# Reading an antibody's interface with TolA, swap by swap

The target was the cell envelope integrity protein TolA, from Gammaproteobacteria.

Target sequence: MEAERAAEQAGQRRPESVSSSASGADINNYVNTIRATIQRRLDASKYAGQRCSLTLHLSRDGTVQAVDHLTGDDNLCNDALAAIYEIDKFPSPPSDGVYAVFKDATLSLRL

Starting antibody Fv, with each chain numbered sequentially: VH: EVQLVQSGAEVKKPGSSVKVSCKASGYTSTYAYMHWVRQAPGQGLEWIGEISIEYGATKYNQKFKDRATLTVDKSTSTAYMELSSLRSEDTAVYYCARAEGPKNRGIFEVWGQGTLVTVSS VL: DIQMTQSPSSVSASVGDRVTITCKASQSVRSMLAWYQQKPGKSPKLLIYKASTLGSGVPSRFSDSGSGTDFTLTISSLQPEDFATYFCQQSYYLQYTFGGGTKVEIK

Modelled complex:
């Protein structure tokens, strides 16, 4: 059991990490920042139990370039899209490594 | 400075399909959206859908989602709207309209000249 | 869908008149409202967007007031080139919707 789990964790490590790469924690922190920024613009009581998945395309400075591949509950997805356009610019990715991983990332919103 | 030129008028029989083209010229942004809007004779404006020029992602008015198909050919700067299963109430002028970037996504700054599609038996 | 109710459906006016056109949204669209002008046989032209910003080349006699659900387009002194049909459009929620139009006719 423990040896099998360790082997799975070891098998997921990738040599693709380069000098500009970012840790999983840095990526997760940035994803959580983006999600929180969107969610503060939404009334959670209107969307209890609803979900929306979308792809957010950002520039290096955090400016919204596009939002696509929206799937889920239409009410939440429409309001999330409106919120993202009102924000226009998110906090900048903290590093080039975080940006390289995140720039075309899929977000999931659950309320 | 962006200009949109649409394909010519079409006469169609009920049950057939029509494909209208919209070619963009002049300076264009990679993060623009192309919209399609129609206007039946003597009537108001009705949004059909949008397509992201760079990413090809589409959203449709629910009324048209089963019959309309939006596409883009980036190599020719041409957007297309195809409407299938035509009926007489689809007789309208069909416009393409361009919105710049996500900030002004729903704001139709530039319009094509319109394409009259007539559906009659 | 957000319903956009525009009134009046037509206005007869003279050059120099002040003309007002109202637009009501069935729910708040914040300030995300646009106005278009359409002349017979022509495509629509953007006049105002985000409830206050004039489109390129649009004269200052055109203005908008309002937010939320209630908006008013004003032409402060009607000119001969302003005889046209005017449409409001909400640009806040997908499935963008237009008002039914207001035809401004020469008296």
């Amino acid at each position: 059991m423990e040896a099998e789990r360790a082997a799975e964790q070891a098998g997921q490590r990738r040599p693709e990490s380069v000098s500009s790469s970012a840790s999983g924690a840095d990526i997760n922190n940035y994803v959580n920042t983006i999600r929180a920024t969107i969610q503060r613009r939404l009334d959670a009581s209107k969307y209890a139990g609803q979900r929306c998945s979308l792809t957010l395309h950002l520039s290096r400075d955090g400016t919204v370039q596009a939002v696509d591949h929206l799937t889920g509950d239409d009410n939440l997805c429409n309001d999330a899209l409106a919120a993202i356009y009102e924000i226009d610019k998110f906090p900048s990715p903290p590093s080039d490594g975080v940006y390289a991983v995140f720039k075309d990332a899929t977000l999931s919103l659950r309320l | 400075e962006v200009q949109l030129v649409q394909s010519g008028a079409e006469v169609k029989k009920p049950g057939s399909s029509v494909k209208v083209s919209c070619k963009a010229s002049g300076y264009t942004s990679t993060y623009a959206y192309m919209h399609w809007v129609r206007q039946a004779p003597g009537q108001g404006l009705e949004w059909i859908g949008e397509i992201s020029i760079e990413y090809g992602a589409t959203k449709y008015n629910q009324k048209f989602k089963d019959r309309a198909t939006l596409t883009v050919d980036k190599s020719t700067s041409t957007a297309y709207m195809e409407l299938s299963s035509l009926r007489s109430e689809d007789t309208a002028v069909y416009y393409c309209a361009r919105a710049e970037g996500p900030k002004n996504r729903g704001i139709f700054e530039v319009w094509g000249q319109g394409t009259l599609v007539t559906v009659s038996s | 869908d957000i319903q956009m109710t525009q009134s009046p459906s037509s206005v007869s006016a003279s050059v120099g008149d002040r003309v007002t056109i109202t637009c009501k949204a069935s729910q708040s669209v914040r300030s995300m409202l646009a106005w278009y002008q359409q002349k017979p046989g022509k495509s629509p032209k953007l006049l105002i967007y985000k409830a206050s910003t004039l489109g390129s080349g649009v004269p200052s006699r055109f203005s908008d007031s309002g937010s939320g659900t209630d908006f008013t387009l004003t032409i402060s002194s009607l000119q001969p080139e302003d005889f046209a049909t005017y449409f409001c459009q909400q640009s806040y929620y997908l499935q963008y919707t237009f008002g039914g139009g207001t035809k401004v006719e020469i008296k």

All structures and binding effects described here were computed by a prediction model, not measured in a laboratory.

## The heavy CDR3 and the light loops

The first mutant combined heavy P102V with light M32F, and its interface was predicted to bind better than the starting one. The valine kept proline's contacts with TolA's Q65 and Y85 but let go of V64. The phenylalanine settled against TolA's helical A82, where methionine had found no steady partner, and heavy Y33 gained a hydrogen bond to TolA's D68. Covering a small nonpolar patch plausibly helped, though neither swap was tested alone. This mutant became the incumbent, the design to build on and beat.

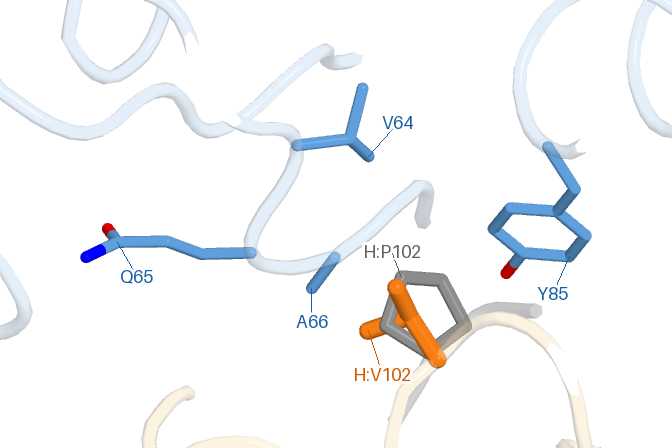
Heavy P102V near TolA's V64, Q65 and Y85, with the old side chain gray, the new one orange and target residues blue. Here and below, any dashes link polar atoms that lie close in one sampled model; a bond that most other predictions lack is treated as absent in the text.

With light F32Y and light Y93S, the next mutant seemed in the model to bind more strongly than the incumbent. Either ring at light 32 rested on TolA's A82, while the serine only grazed TolA's N78, against which light Y93 had packed. These contacts did not explain the gain. Both swaps were kept.

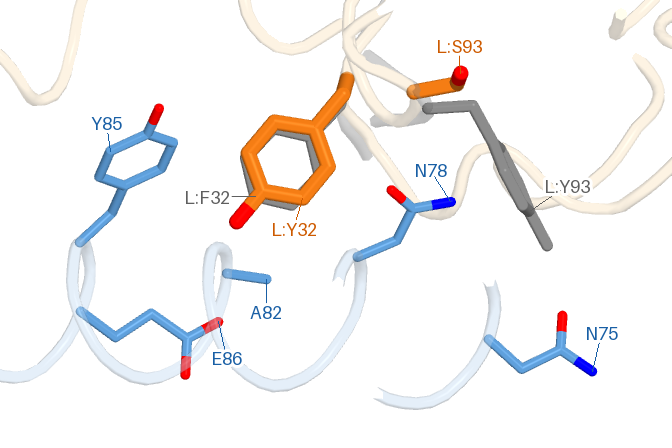
Light F32Y and Y93S beside TolA's N78, A82 and E86.

Heavy V102L with light R30Y greatly weakened predicted affinity. The valine had fitted against TolA's Q65, A66 and Y85, and the arginine had formed salt bridges with TolA's D79 and E86. The mutant could not be placed reliably, so crowding by leucine and the loss of charge pairing were only possible causes. The incumbent stayed.

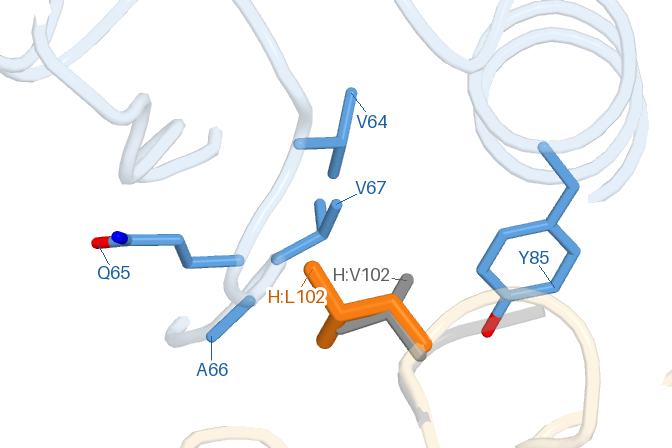
Heavy V102L overlaid on the earlier pose, among TolA's Q65, A66 and Y85.

## Around TolA's D68 and N78

For heavy A57T with light Y92N, computed affinity was far lower than the incumbent's. Threonine kept alanine's contact with TolA's D68, added a hydrogen bond to it and reached H69. However, light Y92 had lain against TolA's N78 and D79 and hydrogen-bonded to D79, whereas the shorter asparagine hardly reached N78. The pose shifted, and heavy Y33 lost its bonds to TolA's V67 backbone and D68. The local gain apparently could not offset those losses.

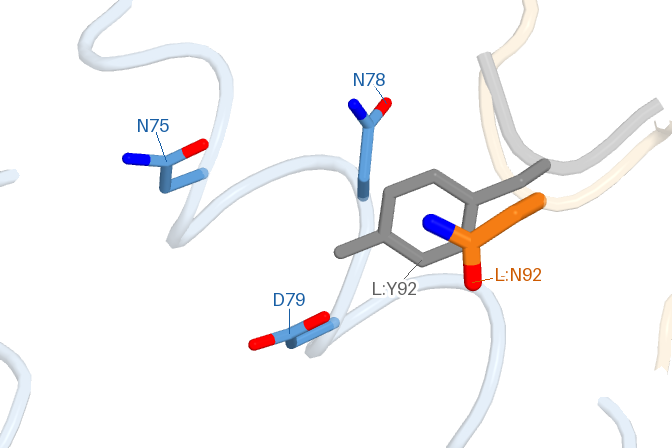
Light Y92N beside TolA's N75, N78 and D79.

The mutant carrying heavy Y55K and light S93N was predicted to bind far worse. The tyrosine had covered TolA's H57 and A66 and hydrogen-bonded to Q65, while the serine had only brushed TolA's N78. No trustworthy pose emerged, but trading a broad ring for a flexible, charged chain looked the likelier cause.

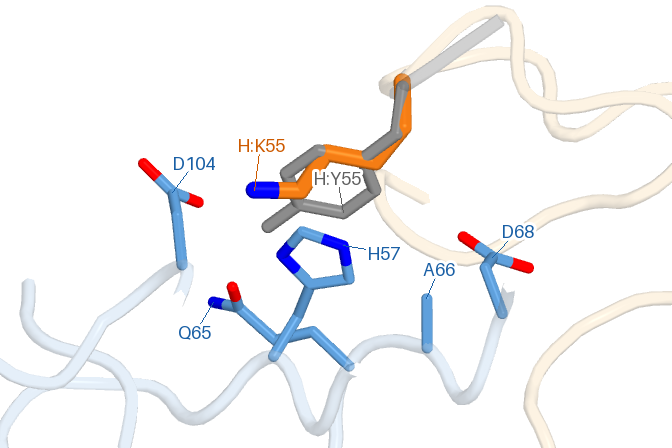
Heavy Y55K overlaid on the earlier pose, near TolA's H57, Q65 and A66.

Heavy Y33N plus heavy A57R appeared, in the prediction, to bind much less strongly than the incumbent. Heavy Y33 had touched TolA's A66 and bonded to both the V67 backbone and D68, with heavy A57 also tucked against D68. An arginine near an aspartate looks attractive, yet this mutant found no dependable placement. Perhaps arginine lacked room, or asparagine lacked reach.

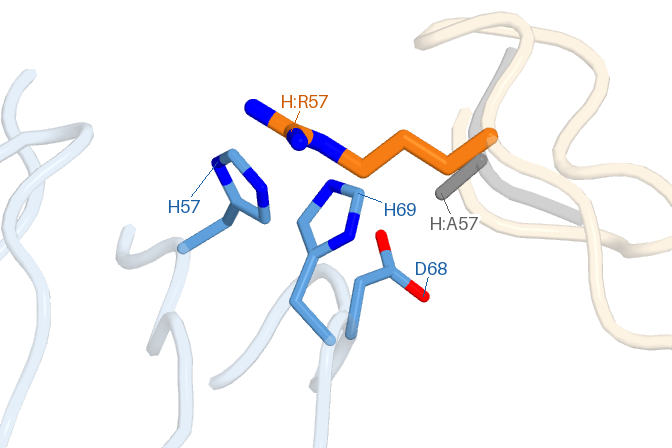
Heavy A57R overlaid on the earlier pose, near TolA's H57, D68 and H69.

## Along TolA's helix

Heavy K103G with light Y32F improved predicted affinity. The lysine had leaned on TolA's Y85 and formed a salt bridge with D88, while glycine scarcely met Y85. Light 32 stayed on TolA's A82, and heavy Y33 gained packing against TolA's D68. Glycine may have let the loop settle, although its effect was not isolated. Evidently that salt bridge was dispensable. Both swaps entered the incumbent.

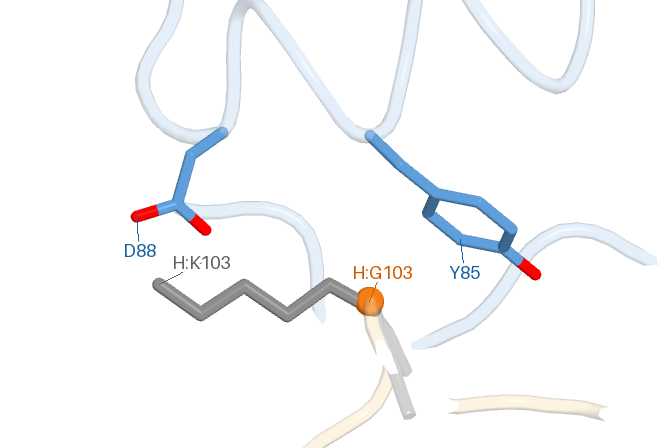
Heavy K103G beside TolA's Y85 and D88.

With light R30I and light Y92F, modelled affinity was far lower than the new incumbent's. Both original residues had held TolA's D79, the arginine through a salt bridge and the tyrosine through a hydrogen bond and packing. Neither replacement side chain can bond to a carboxylate, which may explain why the model could not settle on a pose.

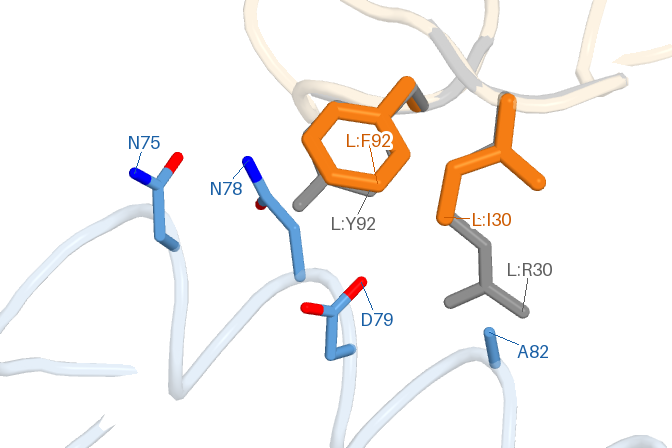
Light R30I and Y92F overlaid on the earlier pose, near TolA's N78, D79 and A82.

## Around TolA's Q65 and Y85

After heavy Y55F and heavy G103Y, the interface was predicted to bind worse. Phenylalanine preserved the packing on TolA's H57, Q65 and A66 but lacked the hydroxyl that had bonded to Q65. The new tyrosine at heavy 103 pressed against TolA's Y85, while heavy Y33 lost its packing on TolA's D68. Either the missing bond or the added bulk could have been responsible.

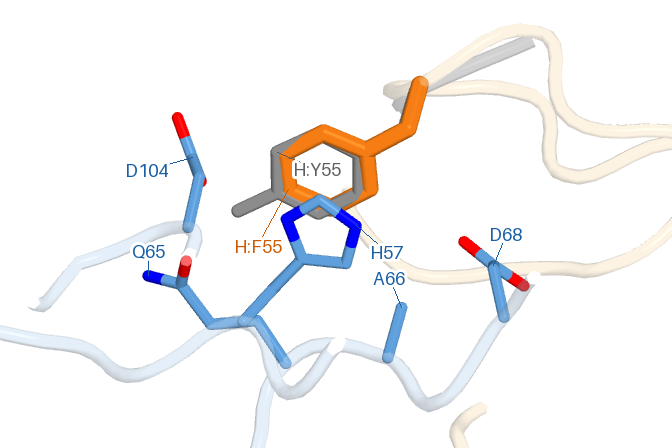
Heavy Y55F beside TolA's H57, Q65 and A66.

The mutant with heavy Y31F and heavy Y55P was expected to bind far less strongly than the incumbent. Both tyrosines had hydrogen-bonded to TolA's Q65. Phenylalanine kept only the packing there, and proline gave up all of heavy Y55's contacts for a faint touch on TolA's D68. Heavy Y33 and A57 also stopped packing against D68, suggesting a looser fit along the whole strand.

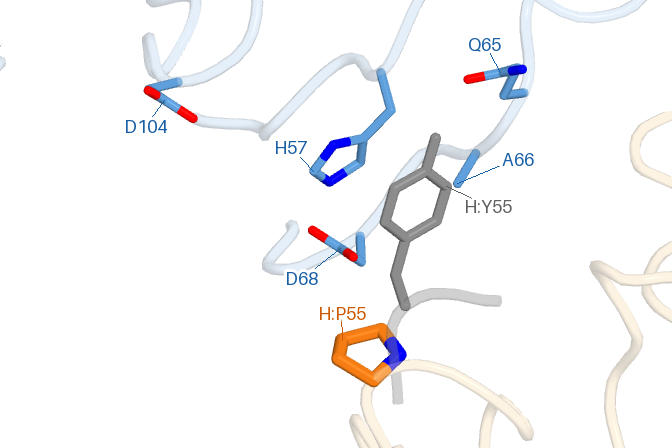
Heavy Y55P near TolA's H57, Q65, A66 and D68.

Heavy R105F with light L94T sharply weakened computed affinity. The arginine had hydrogen-bonded to TolA's V67 backbone and to Y85, against which it also lay, linking strand and helix. The leucine had made a hydrophobic contact with TolA's L81. Phenylalanine cannot supply those bonds, and threonine is smaller and more polar, but without a credible pose neither explanation could be checked.

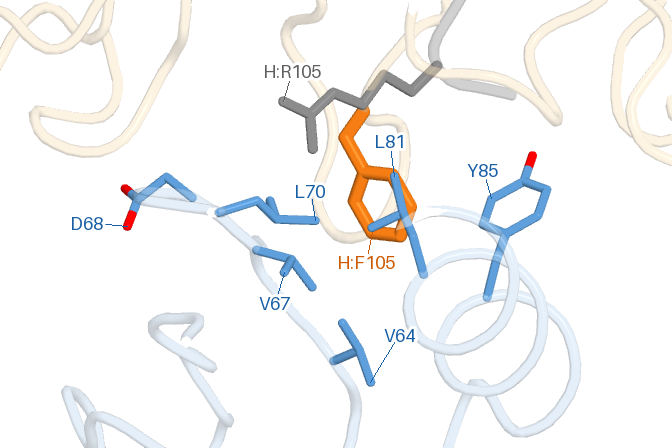
Heavy R105F overlaid on the earlier pose, among TolA's V67, L81 and Y85.

## TolA's aspartates and their neighbours

For heavy Y31G with light R30F, predicted affinity was lower than the incumbent's. Glycine kept none of the tyrosine's hold on TolA's Q65, and heavy Y55 lost its bond to that residue too. Phenylalanine merely skimmed TolA's D79, where arginine had formed a salt bridge. Polar contacts thus disappeared at two sites, and either could have mattered.

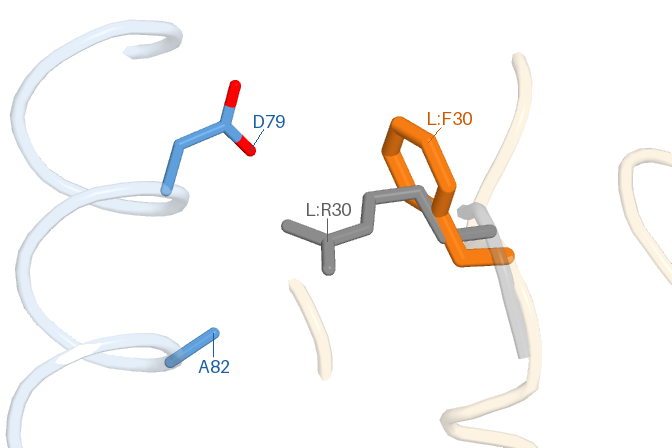
Light R30F beside TolA's D79 and A82.

With heavy Y55R and light F32Y, the modelled interface bound far worse. Arginine still touched TolA's H57 and gained a salt bridge to D68, while light Y32 stayed on TolA's A82 and added a hydrogen bond to E86. But heavy 55 abandoned TolA's Q65 and A66, and heavy Y33 no longer packed against D68. Since an earlier incumbent had carried light Y32, the heavy swap was the likelier culprit.

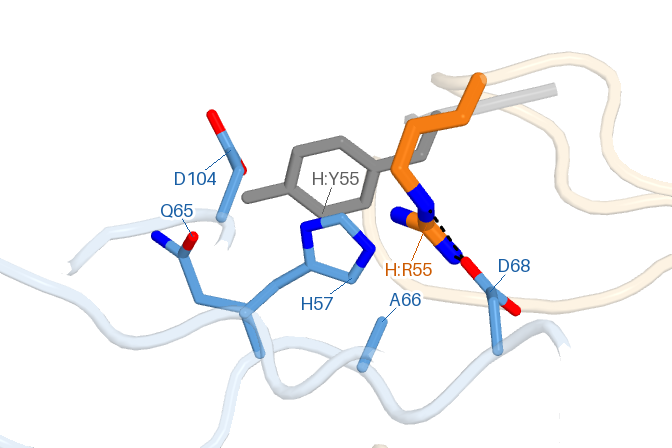
Heavy Y55R near TolA's H57, Q65 and D68.

Heavy A57R plus heavy R105K seemed, by computation, to bind much less strongly than the incumbent. Alanine had sat against TolA's D68, and heavy R105 had bonded to TolA's V67 backbone and Y85. The mutant's placement was too uncertain to read new contacts. Lysine retains the charge but lacks arginine's flat, branched set of hydrogen-bond donors, which may have mattered, as may bulk at heavy 57.

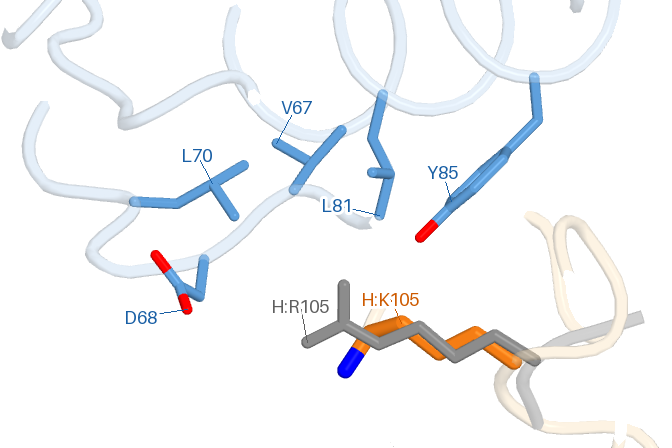
Heavy R105K overlaid on the earlier pose, near TolA's V67, D68 and Y85.

Heavy Y33H with light R30Q weakened predicted affinity. Histidine kept a hydrogen bond to TolA's D68 but lost the packing there and the bond to the V67 backbone. Glutamine replaced the salt bridge to TolA's D79 with a hydrogen bond. Each substitute apparently did only part of the original's job.

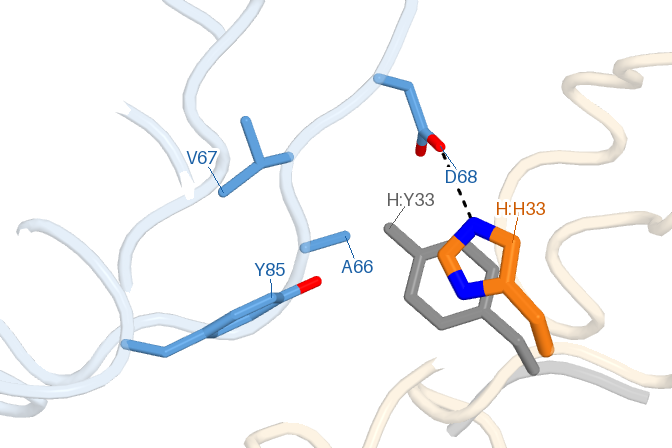
Heavy Y33H beside TolA's A66, V67 and D68.

## The whole interface

The best design carried heavy P102V, heavy K103G, light M32F and light Y93S. It was predicted to bind far better than the start, with a confidently modelled interface.

Final sequence: VH: EVQLVQSGAEVKKPGSSVKVSCKASGYTSTYAYMHWVRQAPGQGLEWIGEISIEYGATKYNQKFKDRATLTVDKSTSTAYMELSSLRSEDTAVYYCARAEGVGNRGIFEVWGQGTLVTVSS VL: DIQMTQSPSSVSASVGDRVTITCKASQSVRSFLAWYQQKPGKSPKLLIYKASTLGSGVPSRFSDSGSGTDFTLTISSLQPEDFATYFCQQSYSLQYTFGGGTKVEIK

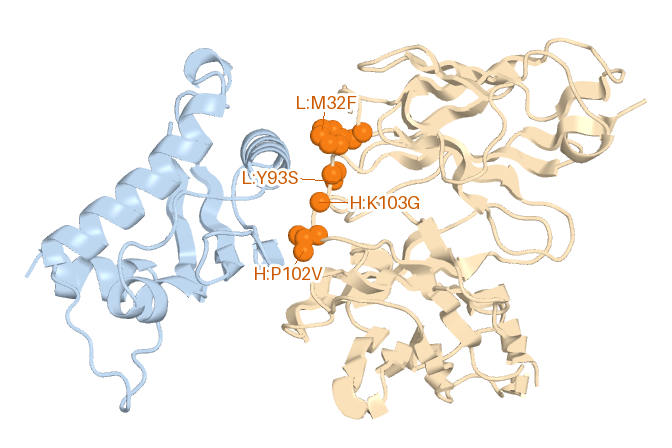
The final complex, with TolA pale blue, the antibody pale orange and side chains differing from the start as orange spheres.

Because swaps came in pairs, preferences at single positions are inferences. Along TolA's strand, the predictions favored tyrosines that both pack and hydrogen-bond: heavy Y31 and Y55 at TolA's Q65, and heavy Y33 at its V67 and D68. They also favored a small heavy A57, a compact heavy V102, glycine at heavy 103, and arginine at heavy 105 to span TolA's V67 and Y85.

Along the helix, they favored light R30 and Y92 as polar partners for TolA's D79, an aromatic ring at light 32 over TolA's A82, and hydrophobic light L94 against TolA's L81. A small serine sufficed at light 93.

The predictions argued against stripping rings or hydroxyls from the bonding tyrosines, removing the charge at light 30, replacing heavy R105, or enlarging heavy 57. Even a new salt bridge or hydrogen bond did not compensate when those established contacts were lost.